# Substitutions in a minibinder against a putative hydroxylase

The target was a putative hydroxylase: MDVKTHDVPGTAAFFSEVLGWHFAVDEDDWRRAIKIFADGHQIGGVSDLSSPLYPPGTPAHTAYYLAVDDIDARTEAATAAGAQLVLAPFDAGDLGRIATLIDPVGAAFSLWQTDPSNRWSPAARAPQRMVLACPRPEQARRFYRDMLGTVPSCADFVPVQGTKERAPRWELVVCVDDPEAVAARARDLGHGRPDGQDHVGEQRLTGPDGLTFRIRAGAS

The starting minibinder was: GITFEEQVEFAQKILKKAKEKAKNSDDEDPEEQLKKDVEEVVDESEEDEDFDKEVFKKILHVMFNFW

Modelled complex:
Amino acid sequence: MDVKTHDVPGTAAFFSEVLGWHFAVDEDDWRRAIKIFADGHQIGGVSDLSSPLYPPGTPAHTAYYLAVDDIDARTEAATAAGAQLVLAPFDAGDLGRIATLIDPVGAAFSLWQTDPSNRWSPAARAPQRMVLACPRPEQARRFYRDMLGTVPSCADFVPVQGTKERAPRWELVVCVDDPEAVAARARDLGHGRPDGQDHVGEQRLTGPDGLTFRIRAGAS
Amino acid sequence: GITFEEQVEFAQKILKKAKEKAKNSDDEDPEEQLKKDVEEVVDESEEDEDFDKEVFKKILHVMFNFW
């Protein structure tokens, strides 16, 4: 999981209070990257969109990386099925190989091929889920199934009303024990549910810098 | 002209330089070194019709920010 925001301190404070996440600079990482921890397990990192390496106007979002065994074959399958190639597969050094694409419904995603020894893995208690709310969810589901050979087990595809205001985006889904308590804490910090109820019994919340995410009841 | 693969190689060299400099000083900000080197490559390469500075910056962004 890679959370991208212009307001790193505000985002860290919000998710710490609302979800109990812990944000820490990794002093052993030469980049001094900020890592995100839940229940003592690293679940991702934070990217600062205020950096001049980013295009101006990039909105806050959570980047979706799909691990693949053969990035060249997966990229070729994706483009043959109608995806737009943004960055062709390239060697990112110790990180492995990465490609960036836009799917046929307009959502950005990345493919990542890594060395088996370089593994970032979510904790078993908090597997990350992603939702794509888009105009044609069945088309999107078929695209990912055909490109990957299977539908990602932690991805859901849901319909939205056809809006032209922005391209669909992958959104993080967090399983929590008490969604109403989480939503109340978000409201107490001046954030909330301006977008209302989600389509699959999930609540969609907006955090600092306009970053959207969803919560659902966990562990039933 | 400067190909996509050459832009990747430029990005790899810049990143390696920043990593080595960070190893040699705890007070070094790796992102500040990247900014200087990015500006230098862009200034030296922008007259090349095949160089795409936005692609070059995207490559560096992915390499530097991928955890």
């Amino acid at each position: 999981m890679d959370v991208k925001t212009h307001d790193v301190p505000g985002t860290a404070a919000f998710f710490s209070e609302v979800l109990g996440w812990h944000f820490a600079v990794d002093e052993d990482d030469w980049r001094r990257a900020i890592k995100i921890f839940a229940d003592g397990h690293q679940i991702g990192g934070v990217s600062d969109l205020s950096s001049p390496l980013y295009p101006p106007g990039t909105p806050a979002h959570t980047a979706y990386y799909l691990a693949v065994d053969d990035i060249d074959a997966r990229t070729e399958a994706a483009t043959a099925a109608g995806a737009q190639l943004v960055l062709a597969p390239f060697d990112a050094g110790d990180l492995g190989r990465i490609a960036t694409l836009i799917d046929p419904v307009g959502a950005a995603f990345s493919l990542w091929q890594t060395d088996p020894s370089n593994r970032w893995s979510p904790a078993a208690r908090a597997p990350q889920r992603m939702v794509l709310a888009c105009p044609r969810p069945e088309q999107a589901r078929r695209f990912y199934r055909d490109m990957l050979g299977t539908v990602p087990s932690c991805a859901d595809f849901v319909p939205v009303q056809g809006t032209k205001e922005r391209a669909p985006r992958w959104e993080l889904v967090v399983c929590v024990d008490d969604p109403e308590a989480v939503a109340a804490r978000a409201r107490d910090l001046g954030h909330g549910r301006p977008d209302g109820q989600d389509h699959v019994g999930e609540q969609r919340l907006t955090g600092p810098d306009g970053l959207t995410f969803r919560i659902r009841a966990g562990a039933s | 002209g400067i190909t996509f693969e050459e832009q990747v190689e430029f990005a790899q060299k810049i990143l390696k330089k920043a990593k080595e400099k960070a190893k040699n000083s705890d007070d070094e900000d790796p992102e500040e070194q990247l900014k200087k080197d990015v500006e230098e490559v862009v200034d030296e390469s922008e007259e090349d019709e095949d160089f795409d500075k936005e692609v070059f910056k995207k490559i560096l962004h992915v390499m530097f920010n991928f955890w």

All structures here were computed rather than measured, so every effect on binding is a prediction.

1. With H61W, F64Q and F66L, the binder was predicted to bind worse than the starting design, which remained the template for further substitutions. H61 had hydrogen-bonded to target K4 and Y54, F64 had rested against target W30 and R31, and F66 had met a hydrophobic patch of target Y65, L95, I98 and W112. No reliable binding pose emerged, and no single substitution could be blamed.

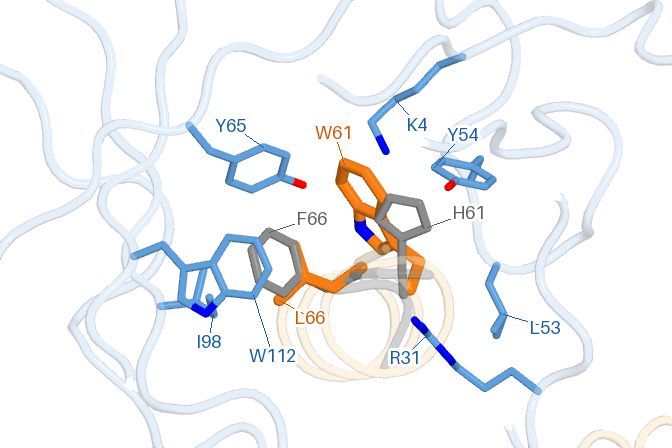
Binder F66L and H61W near target Y54, Y65 and W112, with old side chains gray, new ones orange and target residues blue. The close-ups each come from a single predicted structure, whose polar contacts are dashed; some don't hold up in repeat predictions, and the text doesn't count them.

2. Q12L, L15A and F64L together were expected to hurt greatly. Leucine could not supply the hydrogen bond from Q12 to the backbone of target D91, and the other substitutions shrank side chains beside target W30. Either might have mattered, but the new design could not be placed with confidence.

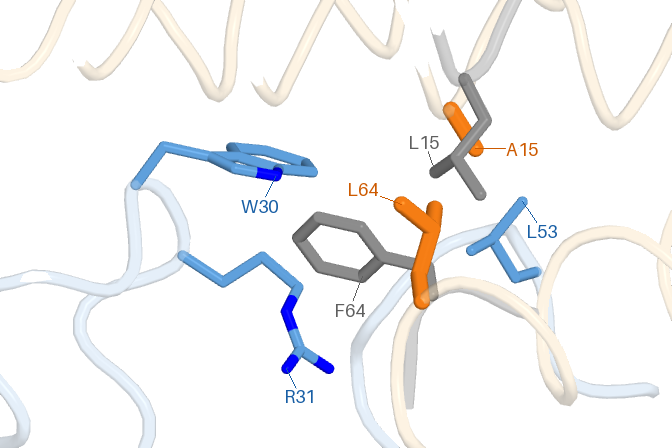
Binder F64L and L15A with target W30, R31 and L53.

3. F66M alone left predicted binding about the same and was not kept. Like phenylalanine, methionine lay against target Y65, L95, I98 and W112, and its backbone still hydrogen-bonded to target R31. A flexible nonpolar chain apparently served as well as an aromatic ring.

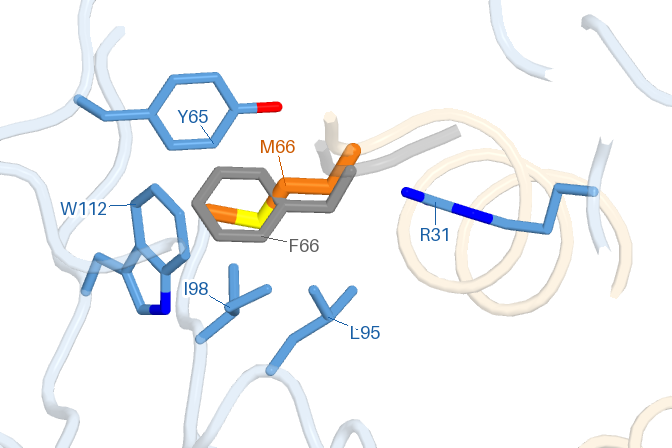
Binder F66M among target Y65, L95, I98 and W112.

4. A design combining K19L, H61W, V62E and F66W was predicted to bind far worse. It removed the salt bridge from K19 to target D94, added two bulky rings, and put a charge where V62 had contacted target F90 and I98. Burying a carboxylate among nonpolar groups is generally costly, though the uncertain pose left the cause open.

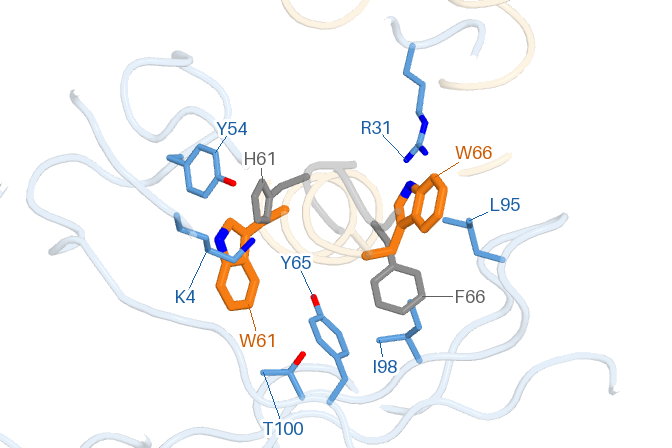
Binder F66W and H61W, laid onto the template's pose, near target Y54, Y65 and L95.

5. E28D, I59M and F64D were expected to hurt. Loop residue E28 had made no lasting contact, whereas I59 and F64, in the third helix, had touched target F90 and W30, respectively. Aspartate seemed a poor replacement for a ring resting on tryptophan, but there was no dependable pose to support that reading.

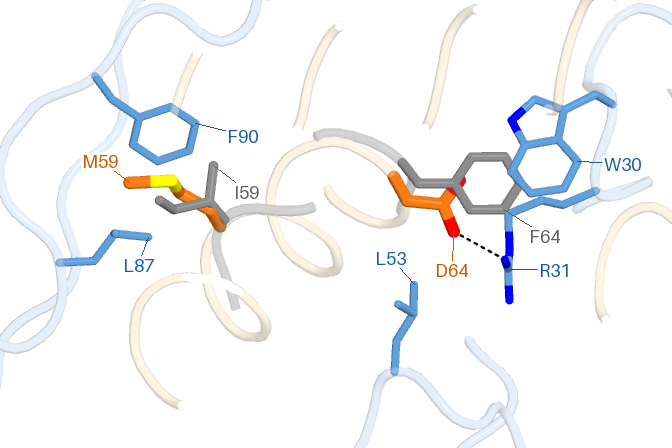
Binder F64D and I59M with target W30, R31 and F90.

6. The substitutions V8F, L15A, E31D and F64L gave a design predicted to bind much worse. V8 had sat against target F90, and E31 had hydrogen-bonded to target S51; their new contacts could not be assigned. L15A and F64L also appeared in design 2, which cast suspicion on that pair beside target W30 without isolating either.

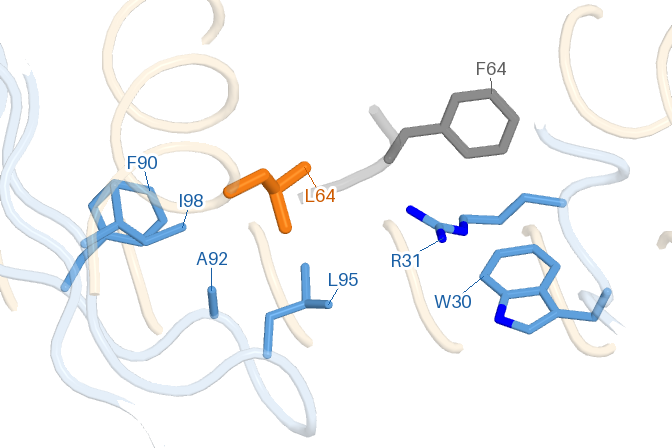
Binder F64L, superimposed on the template's pose, with target W30, R31 and F90.

7. H61Q by itself was expected to help, and this design became the template. Histidine, in the third helix, had hydrogen-bonded to target K4 and Y54. Glutamine instead bonded to the backbone of target L53 and lay against both L53 and Y54. Binder N65 also gained a hydrogen bond to target Y54, and binder K58 reached target V86. The flexible amide may have let the helix settle more closely.

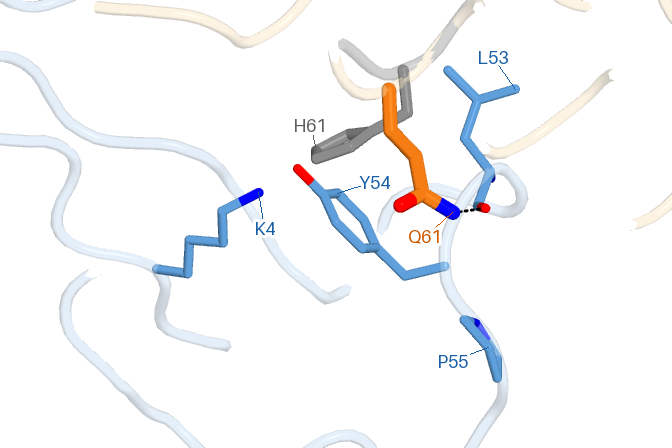
Binder H61Q beside target K4, L53 and Y54.

8. Adding F4L, E28L, K35E and K58P was expected to hurt severely. L4 lost the contact F4 had made with target F90, and P58 only grazed target L87, where lysine had covered both V86 and L87. Proline may also have distorted the third helix, as binder Q61 lost its hydrogen bond. New bonds from the L28 backbone to target R32 and from E35 to target S51 evidently did not compensate.

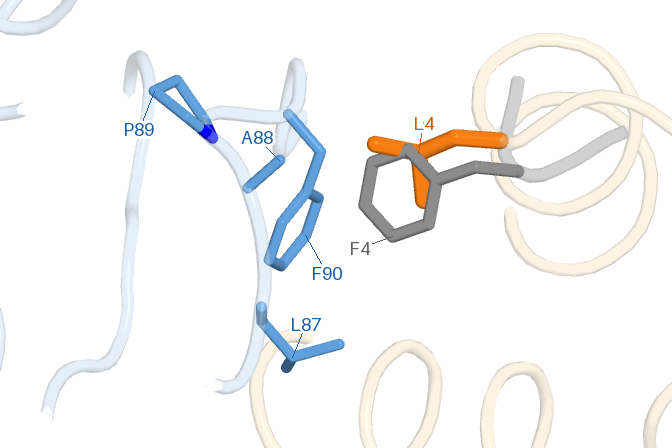
Binder F4L near target L87, A88 and F90.

9. With F4Y, L15W, E28Q and L60I, the design was predicted to bind better and became the template. In the first helix, Y4 traded contact with target F90 for L87 and hydrogen-bonded to the backbone of target A88. W15 extended beyond target W30 to R31, G93 and L95. Q28 stayed clear of the target and I60 preserved contact with target L53, so the new aromatics seemed the likelier contributors, although neither was tested alone.

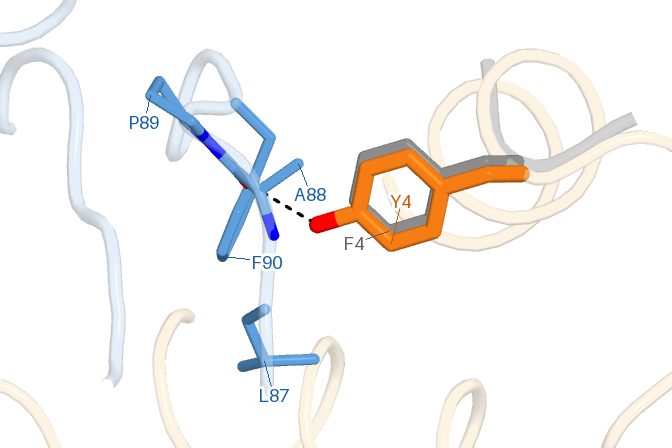
Binder F4Y near target L87, A88 and F90.

10. L34I made no appreciable difference to predicted binding, and the template stood. Leucine, in the second helix, had only brushed target L53, and isoleucine made no steady contact. The position was probably too peripheral for this change of shape to matter.

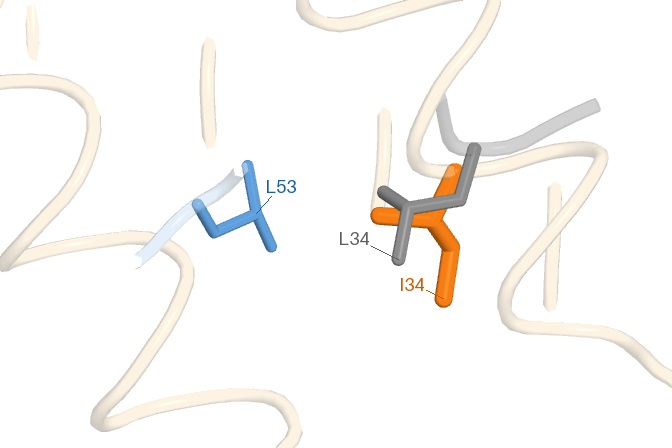
Binder L34I with target L53.

11. E54D, K57H, M63E and F64Q yielded a design predicted to bind worse. Binder positions 54 and 57 had little or no contact before or after. E63 kept its backbone hydrogen bond to target R31 but lost methionine's packing against target F90 and A92, while Q64 gave up target W30. Withdrawing nonpolar surface from those target rings plausibly explained the decline.

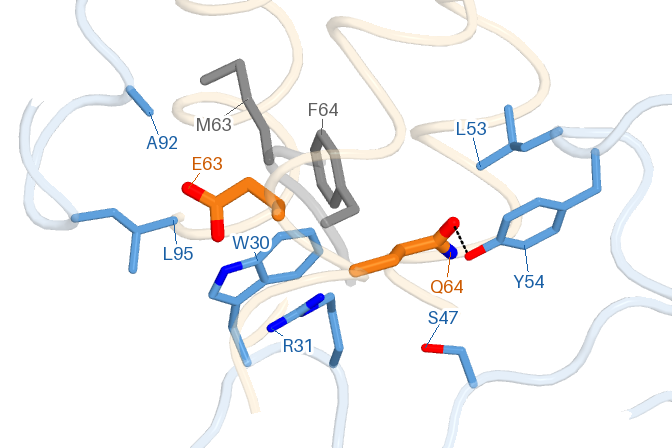
Binder M63E and F64Q with target W30, R31 and A92.

12. V8N, Q61H and M63D were expected to hurt substantially. V8 and M63 had both contacted target F90, whose ring would offer little to an amide or a carboxylate, and Q61H undid the favorable substitution of design 7. All three could have contributed, but the modeled pose was too uncertain to show how.

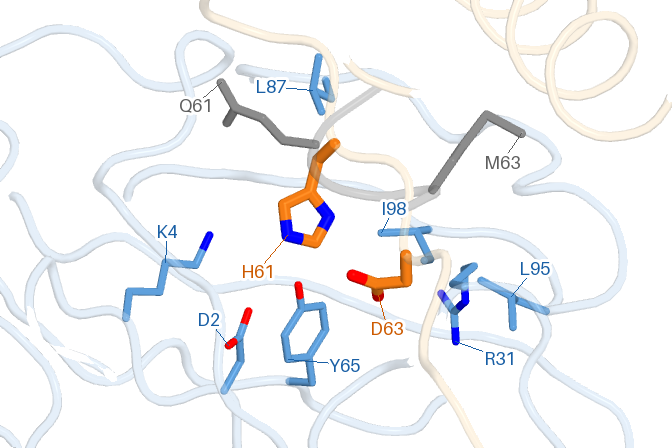
Binder M63D and Q61H, laid onto the template's pose, with target K4, R31 and L95.

13. The single substitution W67G was predicted to be roughly neutral and was not carried forward. The terminal tryptophan had hydrogen-bonded to target D2 and spread over target A33, K35 and G44 to V46. Glycine made only backbone hydrogen bonds, to target K35 and R125. Despite its extensive contacts, the ring appeared dispensable.

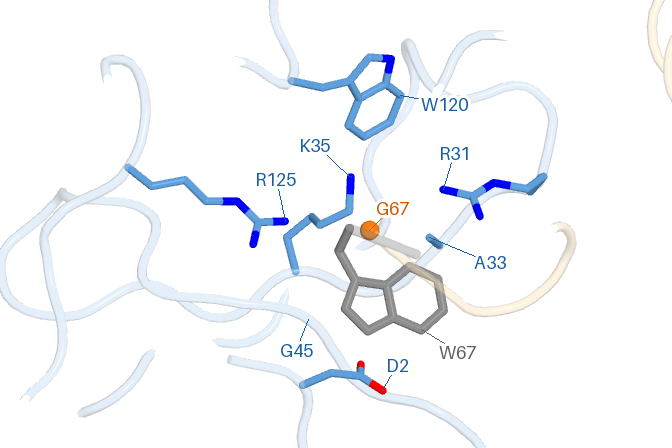
Binder W67G near target D2, K35 and R125.

14. A design with W15M, Q61I and W67Q was predicted to bind about as well as the template, which was retained. M15 kept only target W30, and I61 stayed against target L53 and Y54 without glutamine's hydrogen bond. Q67 bonded to the backbone of target V46 and, through its own backbone, to target R125. Gains and losses may have canceled.

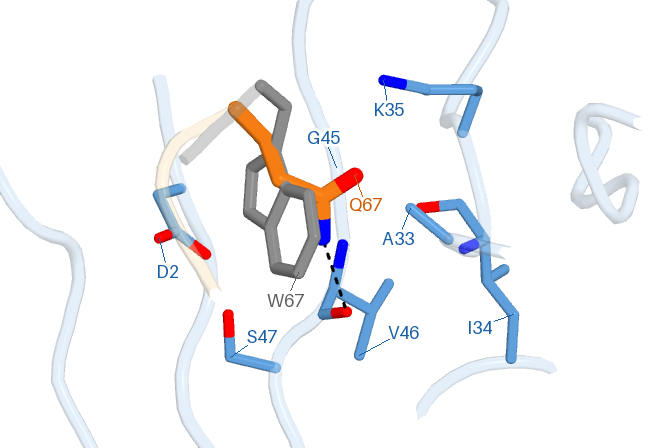
Binder W67Q beside target D2, G45 and V46.

15. E49P, F66A and W67Q were together expected to help, and all three entered the template. A66 lost target L95 and I98 but retained target Y65 and W112, along with its backbone bond to target R31. Q67 exchanged much of tryptophan's packing for hydrogen bonds to target K35 and the backbone of target V46. P49, like the glutamate before it, made no steady contact, but may have stiffened its loop. The contacts did not reveal which substitution mattered most.

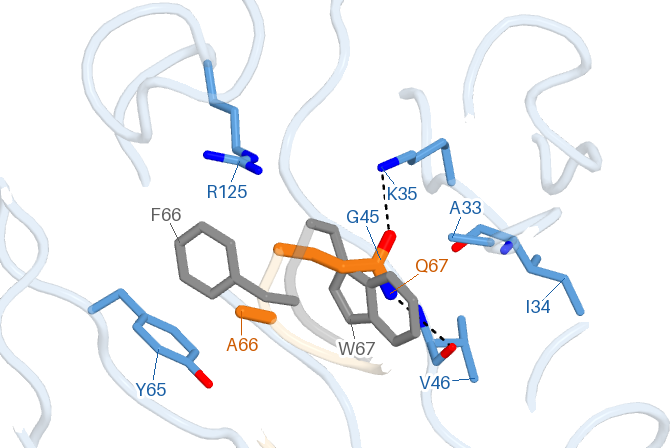
Binder W67Q and F66A with target K35, V46 and Y65.

16. After K19I, A22V, K58E and M63F, the binder was predicted to bind far worse. I19 and V22 still touched target W30, but the salt bridge to target D94 was gone. E58 lost target V86, while F63 kept methionine's partners. Replacing both lysines also made the binder more negative, which may have been unfavorable near target D91 and D94.

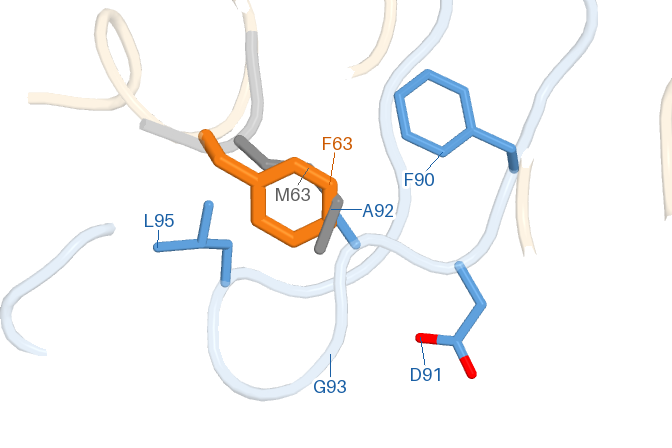
Binder M63F beside target F90, A92 and L95.

17. On its own, E31I was expected to hurt. Glutamate, in the second helix, had been close to the like charge of target D48; isoleucine removed that pairing and only skimmed target R31. The contacts did not explain the outcome, though an exposed nonpolar side chain might have carried a cost.

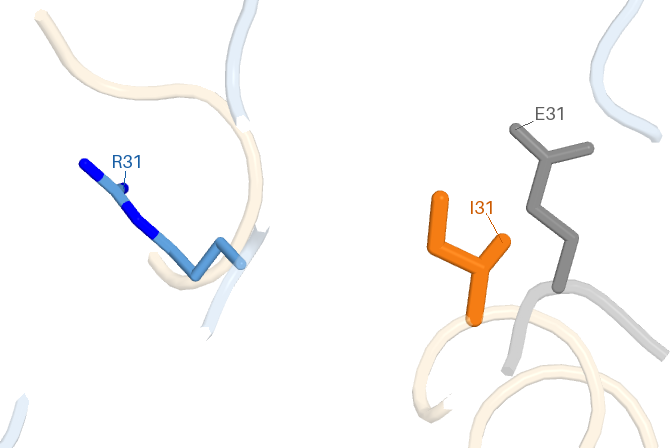
Binder E31I with target R31.

18. The F64Y design was predicted to bind worse. Tyrosine lay against target R31 instead of W30 and gained a backbone hydrogen bond there, while binder Q61 lost both its bond and its packing with target L53. The added hydroxyl may have shifted the ring and disturbed the third helix's fit.

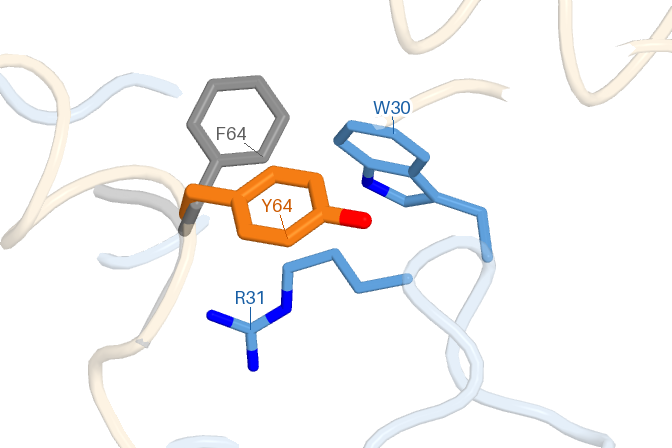
Binder F64Y beside target W30 and R31.

The best design overall was design 15, which carried F4Y, L15W, E28Q, E49P, L60I, H61Q, F66A and W67Q and was predicted to bind far better than the start, with a confidently modeled interface. Its sequence was: GITYEEQVEFAQKIWKKAKEKAKNSDDQDPEEQLKKDVEEVVDESEEDPDFDKEVFKKIIQVMFNAQ

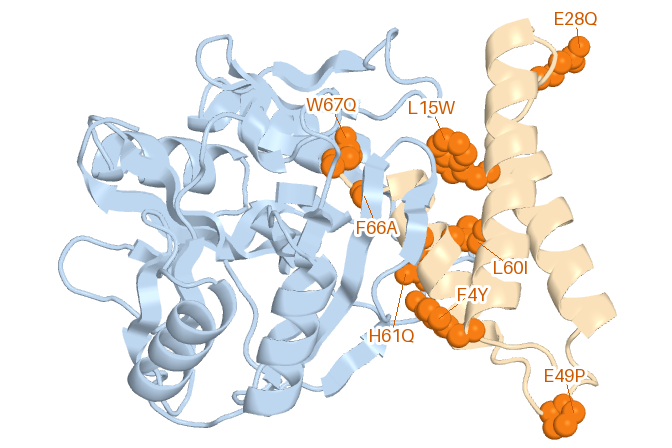
The final complex, with the target pale blue, the binder pale orange and side chains that differ from the start as orange spheres.

Against this target, the predictions favored nonpolar cover for two aromatic residues. Target F90 was met by binder V8, I59, V62 and M63, and target W30 by binder W15, A18, A22, F64 and K19, which also formed a salt bridge with target D94. Phenylalanine was preferred at binder position 64, even over tyrosine.

Around these patches, the predictions favored side chains able to hydrogen-bond to the target's backbone: binder Y4 to A88, Q12 to D91, Q61 to L53 and Q67 to V46. Of these, only Q61 showed a predicted benefit in isolation. The binder's tail needed little bulk, accepting methionine or alanine at position 66, with the backbone bond to target R31 intact, and glycine or glutamine at 67.

The predictions disfavored isoleucine at binder position 31. They also argued against acidic residues at 62 to 64, alanine at 15, proline within the third helix and loss of K19, although those warnings rested on designs with several substitutions at once.